# Changing a minibinder against bacterial uronate isomerase

The surface our binder covers on bacterial uronate isomerase combines an exposed strand, a neighboring helix and the loops around them. The binder, 66 residues long, lays its first strand alongside the target's strand and brings its first helix against the side chains nearby. All structures and outcomes here are computational predictions, untested by experiment.

Target sequence: MMVIFAEMDWEKGWTQQFHYGAIRNNNTRLFNQLGPDTGFDSIGTFSTAKAMSKFLNRLDTNNKLTKTIIYNLNPTDNEMIATMIGNFQDGTIAGKIQFGSGWWFLDQKDGMEKQMNSLSVLGLLSRFVGMLTDSRSFLSYPRHEYFRRTLCNLIGNDVENGLLPSSELDFIGKMVSGISYHNAKSFFRF

Starting binder: RRLSMFEAYERLRAEAYEILDDLGLDPDDYDPVFIIEEDGDGDIYYYLNVYKDYDDPIFIELVERA

A model of the two together, with the target as the first chain:
């Protein structure tokens, strides 16, 4: 049974998603009074580079590494993740290993921009799947609109400031469309 | 010895497959999300949240302390 499940996992393309870096319930008195998830959580420091490298490498070595998305909470890990995922792109699926969009405390303009800039600098932005639907939030549609506005402003400023050539607007437009919709559609089983 | 991220994910993934198999459900119809958190006392917790669809409530929630 275990061997069959492992083969099904790889063949069916079960996408692995990792969210990490929170320190939760930091006020014991108010946790005891109000319970969990009441606003006493923080961005933490969690050393993951070696463990993440070993995990991805073990799966890749055995030809068992499936589509994977990694979401950090501490933005100091942005460049580590952006470079780590590049080690495991194998050409089978465009952007097989993804650095996920800003979430929780980073689900705002600054967090989104820092994350996308790390991908732009390190060569993976064009394959980025963008912001994914979050079934826990009734407000998921407004968050997607905000993400698209942030992306367009970021890219538009780079063109205006001469960091991206205006002569490549067609390519840039295709990239923005990919990040906003098509890359995720192609990546997932939607 | 603390349970590593890799060990925790493999344990929770195997448990999720066992639950889906017991229910006669196809794992391909579900999406797992692995979460690593530290509490205020420095204890590390691993979650595997399995969704039917991201717009739906969590279908299976599994937790393990490191």

Each mutant is built on the working design, the best so far, and compared with it. Residues belong to the binder unless marked as the target's.

## V33Y

The short version for V33Y: likely worse binding. V33, on the first strand, rests against target Q17 and H19. Tyrosine leaves no reliable bound structure, perhaps because its ring is too bulky beside the paired strands. Valine stays.

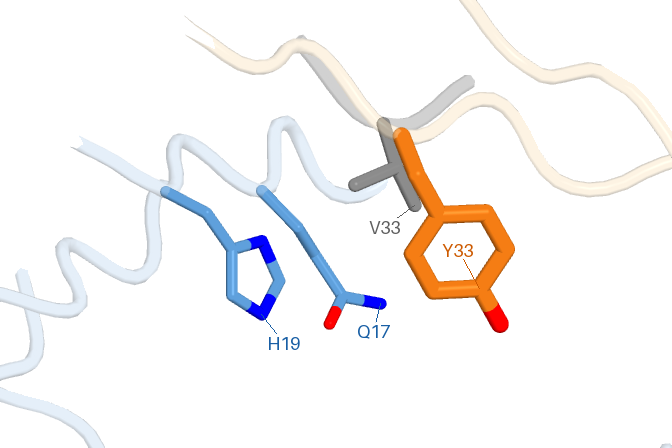
V33Y near target Q17 and H19, with the old side chain gray, the new one orange and target residues blue. Dashes in these pictures mark polar contacts in a single prediction; the discussion ignores those that don't recur across predictions.

## Y9F, R13E and Y51F

Versus the working design, this mutant is probably the weaker binder. On the helix, F9 keeps tyrosine's contacts with target Q16, F18 and F55 but loses the hydrogen bond to Q16. R13E replaces a salt bridge to target D9 with two neighboring negative charges, a plausible cost. Position 51, on the second strand, hardly reaches the target either way. None is kept.

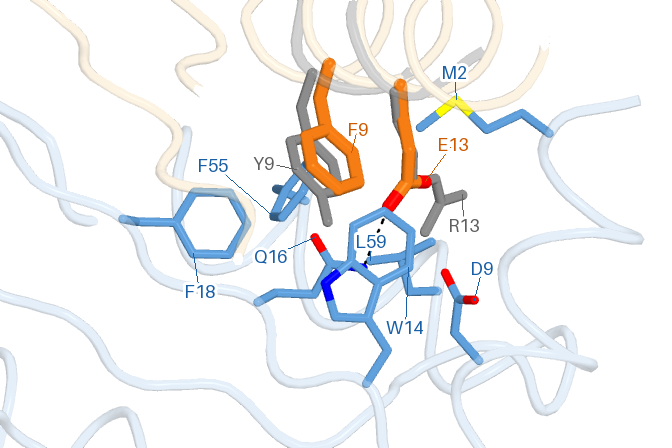
Y9F and R13E with target D9, Q16, F18 and F55.

## D28S, F34Y and G40L

With these changes, association with the target seems to improve. Y34 preserves the backbone hydrogen bonds to target Q17 and H19, and its ring now reaches target F55 as well as F18. In the loops, S28 gives up contacts with target K12 and R189, while L40 trades a backbone bond to target R24 for contact with target N26.

Fuller aromatic packing may help, but the binder also shifts and no change is isolated. All three enter the working design.

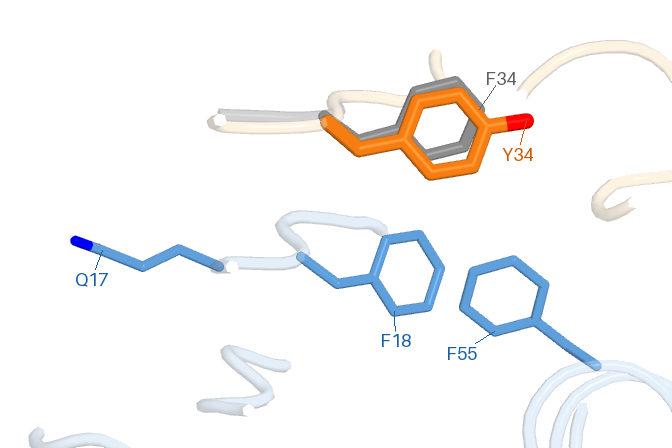
F34Y with target Q17, F18 and F55.

## F6Y, R13Y and P32A

This combination likely makes a looser binder than the working design. Y6 adds contact with target F55. R13, which now pairs with target E11, loses that salt bridge as tyrosine and hydrogen-bonds to target D9 instead. On the strand, A32 keeps its backbone bond to target Q17 but leaves target Q16. The binder moves, and Y17 and L20 lose contact with target W10. The changes are dropped.

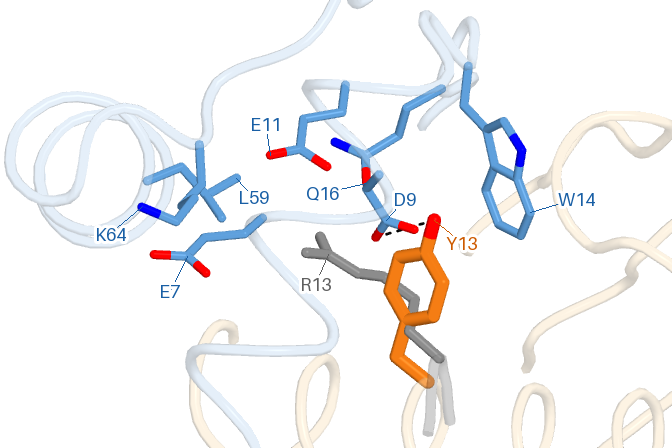
R13Y with target D9, E11 and W14.

## F6N, P32S and L40Y

With this trio, the binder is predicted to bind much more loosely. F6 had lain against target R58 and L59, P32 against target W14 and Q16, and L40 against target N26. The mutant has no dependable placement. Putting small polar groups at two hydrophobic contacts could explain that, though L40Y may contribute. The working design stands.

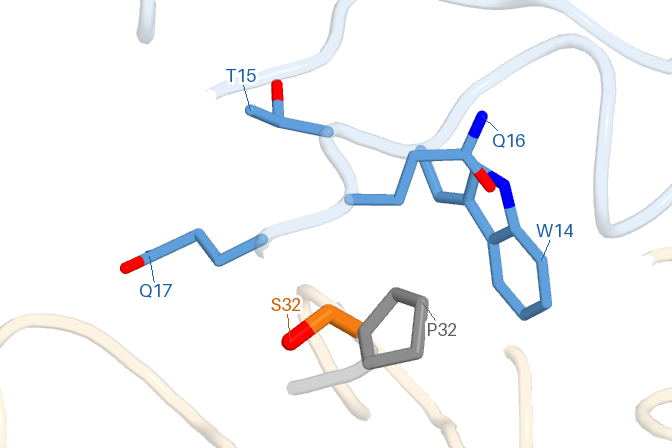
P32S, laid onto the earlier design's pose, with target W14, T15, Q16 and Q17.

## R13Y

For predicted binding, R13Y alone is harmful. Tyrosine touches target F5 and W14 but gives up the salt bridge to target E11. As the binder shifts, E10 also loses its salt bridge to target K64. In this setting the ring apparently cannot repay those losses, so arginine stays.

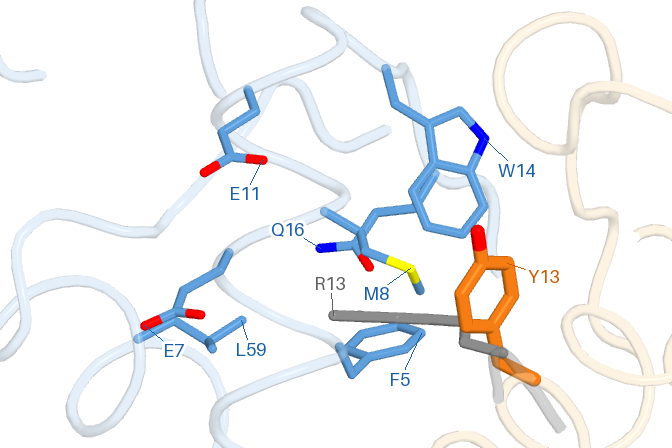
R13Y with target F5, E11 and W14.

## M5D, E37M and Y54E

The short version for these changes: likely far worse binding. M5 had nestled against target F18, A51 and F55, a nonpolar patch that should suit aspartate poorly. Methionine cannot keep E37's salt bridge to target R24, and Y54E removes a loop ring lying against target T133 and S135. No trustworthy complex emerges to separate these possible costs, and none is kept.

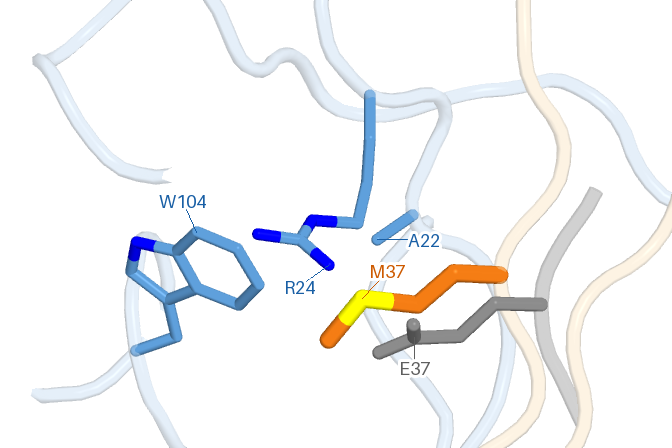
E37M with target A22, R24 and W104.

## R13Y, D31E and P32A

Versus the working design, this mutant is probably the stronger binder. Y13 lies against target W14. The longer E31 leaves target T15 to hydrogen-bond with target Q17 and touch target F188. A32 makes backbone bonds to both target T15 and Q17; unlike proline, alanine has an amide hydrogen to donate.

R13Y loses alone, and also with F6Y and P32A, so its effect seems to depend on its partners and the shifted binding position. All three changes are carried forward.

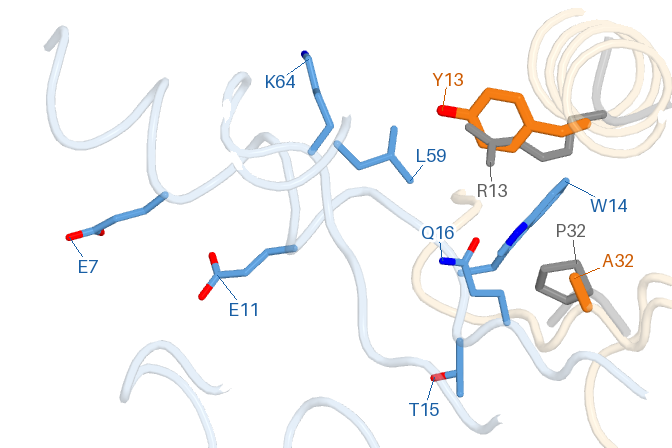
P32A and R13Y with target E11, W14, T15 and Q16.

## Y9L

With Y9L, association seems to improve. Leucine gives up hydrogen bonds to target W14 and Q16 but keeps the contacts with target F18 and F55. Along the helix, M5 gains target A51 and F6 gains target K54 and R58, although some other contacts go. A compact hydrophobic side chain may let the helix settle better here. L9 joins the working design.

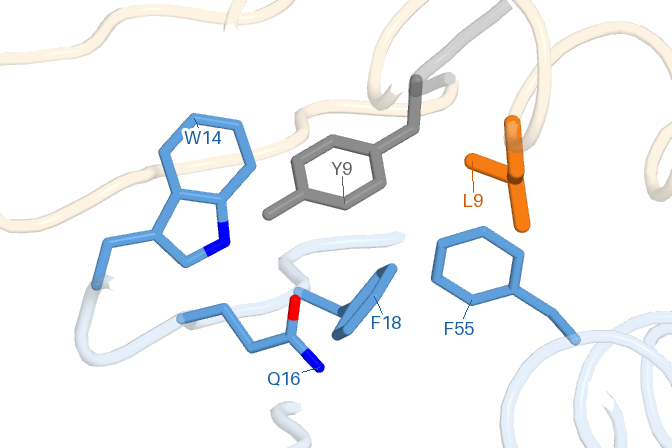
Y9L with target W14, Q16, F18 and F55.

## E31V, V33S and E37M

These strand changes likely make a much looser binder. V31 still touches target Q17 but cannot hydrogen-bond to it, and S33 only grazes that residue. M37 lies against target R24 and W104 without the salt bridge. Nonpolar contact seems a poor substitute for the two polar links, though V33S may share the blame. All are discarded.

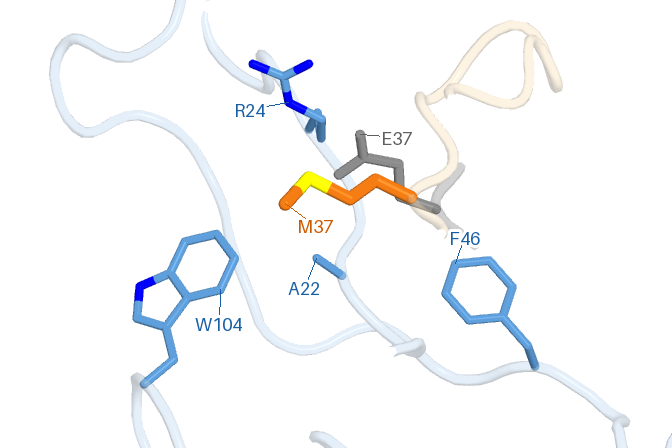
E37M with target A22, R24, F46 and W104.

## A16H, V33I and D39V

With this set, the binder is expected to bind far more loosely. A16 had sat against target W14 and V33 against target Q17, while D39 only brushed target I23 and R24. Larger side chains at 16 and 33 might crowd the interface, but the mutant's placement is too uncertain to tell. The working design is unchanged.

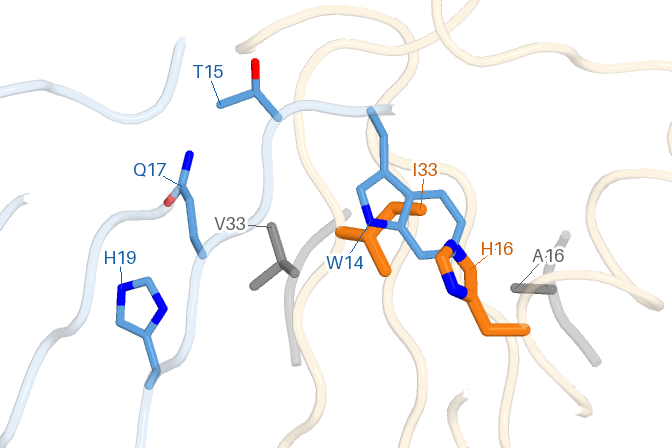
V33I and A16H, laid onto the earlier design's pose, with target W14, T15, Q17 and H19.

## F6Y, R11E and Y13R

For predicted binding, these helix changes are about neutral. Y6 gains a hydrogen bond to target R58 but loses target A51. R13 keeps contact with target W14 and L59 but loses target F55. Position 11 makes no consistent contact with either charge. Gains and losses may cancel, and the working design stays.

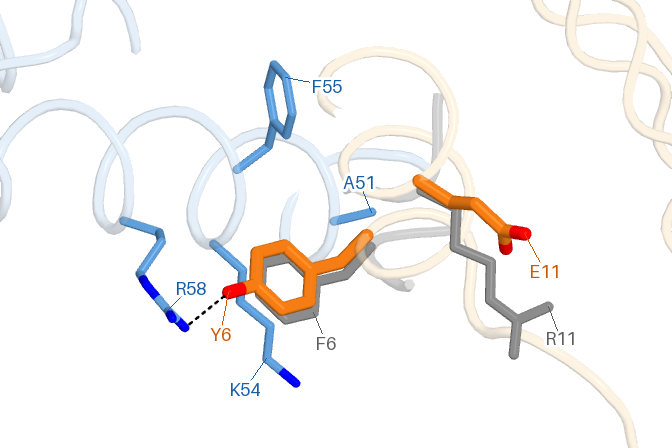
F6Y and R11E with target A51, K54, F55 and R58.

## L9V, I35V and E38D

The short version for this mutant: likely far worse binding, with no credible bound arrangement. Each side chain loses just one carbon. Valine may fall short of target F18 and F55, which L9 reaches. Both valine and aspartate are also imperfect fits to their settings: valine is a poorer helix former, and aspartate could unsettle the strand where E38 pairs with target A22 and R24. I35 only skims target H19. None is adopted.

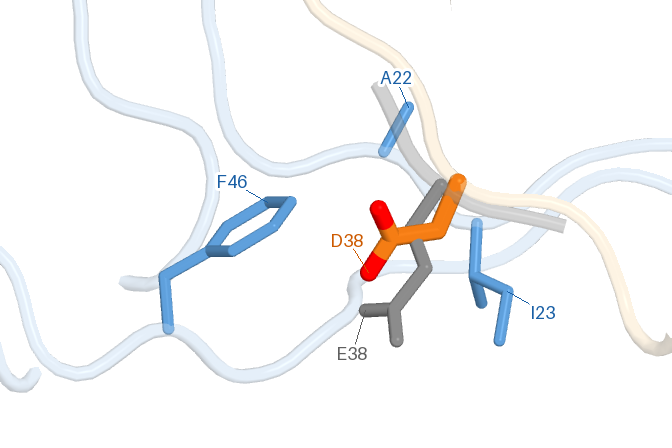
E38D with target A22, I23 and F46.

## Y13F, P27L and E37P

Versus the working design, this mutant is probably much the weaker binder. Y13 had touched target W14, F55 and L59, and loop residue P27 target G13. No convincing complex forms. E37P is a natural suspect, since proline removes the salt bridge to target R24 and tends to distort strands, but it is not tested alone. All are dropped.

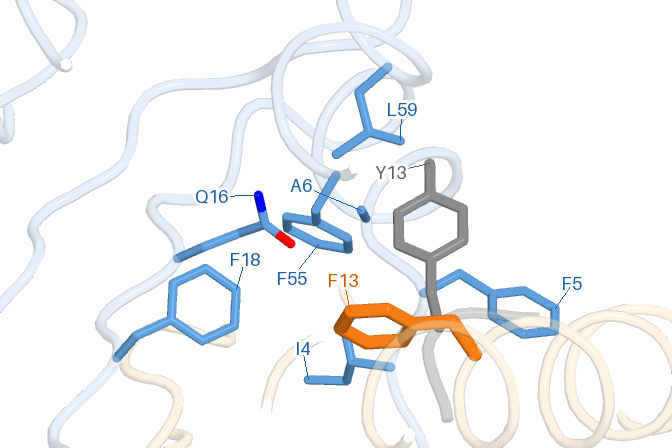
Y13F with target F18, F55 and L59.

## M5L, E31Y and Y34M

With these changes, association seems to deteriorate sharply. M5 had contacted target T48 and A51, E31 had hydrogen-bonded to target Q17, and Y34 had covered target Q16, F18 and F55. Losing that central ring may matter, but the mutant's position is unresolved and so is the cause. None is kept.

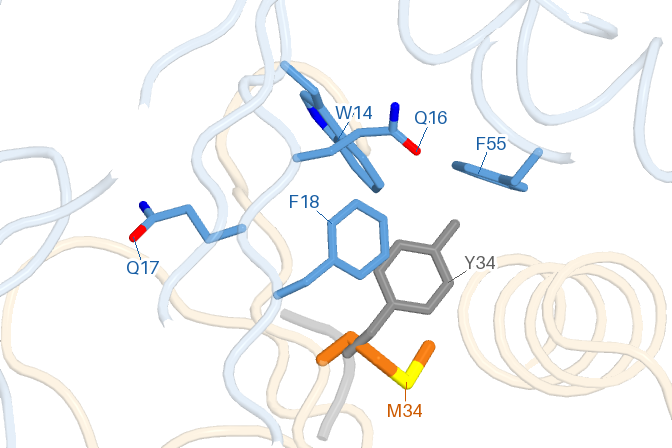
Y34M with target Q16, F18 and F55.

## What this target wants from a binder

The best design carries Y9L, R13Y, D28S, D31E, P32A, F34Y and G40L. Its interface is modelled with confidence, and its predicted binding is far better than the start's.

Final binder: RRLSMFEALERLYAEAYEILDDLGLDPSDYEAVYIIEEDLDGDIYYYLNVYKDYDDPIFIELVERA

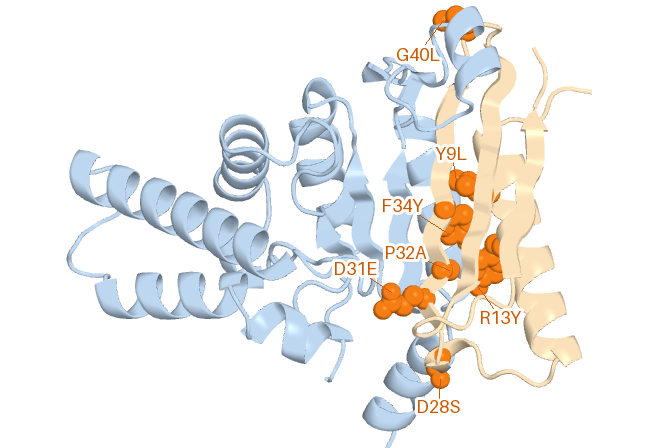
The final complex, with the target pale blue, the binder pale orange and side chains that differ from the start as orange spheres.

The predictions favor an unbroken strand pairing, in which Y30, A32, Y34, I36 and E38 hydrogen-bond to the target's backbone between T15 and R24. Along that strand they favor a small residue at 32, valine at 33, an aromatic ring at 34, and glutamates at 31 and 37 to meet target Q17 and R24.

On the helix, they favor hydrophobic M5 and a ring at 6 against the target's helix, leucine at 9 against target F18 and F55, and E10 paired with target R58. Y13, A16, Y17 and L20 surround target W14, with tyrosine or arginine workable at 13 depending on context.

The predictions argue against tyrosine at 33. More tentatively, because these changes come in groups, they disfavor small polar residues at 5 and 6, shortening L9, enlarging A16, and losing the ring at 34 or the glutamates at 31 and 37.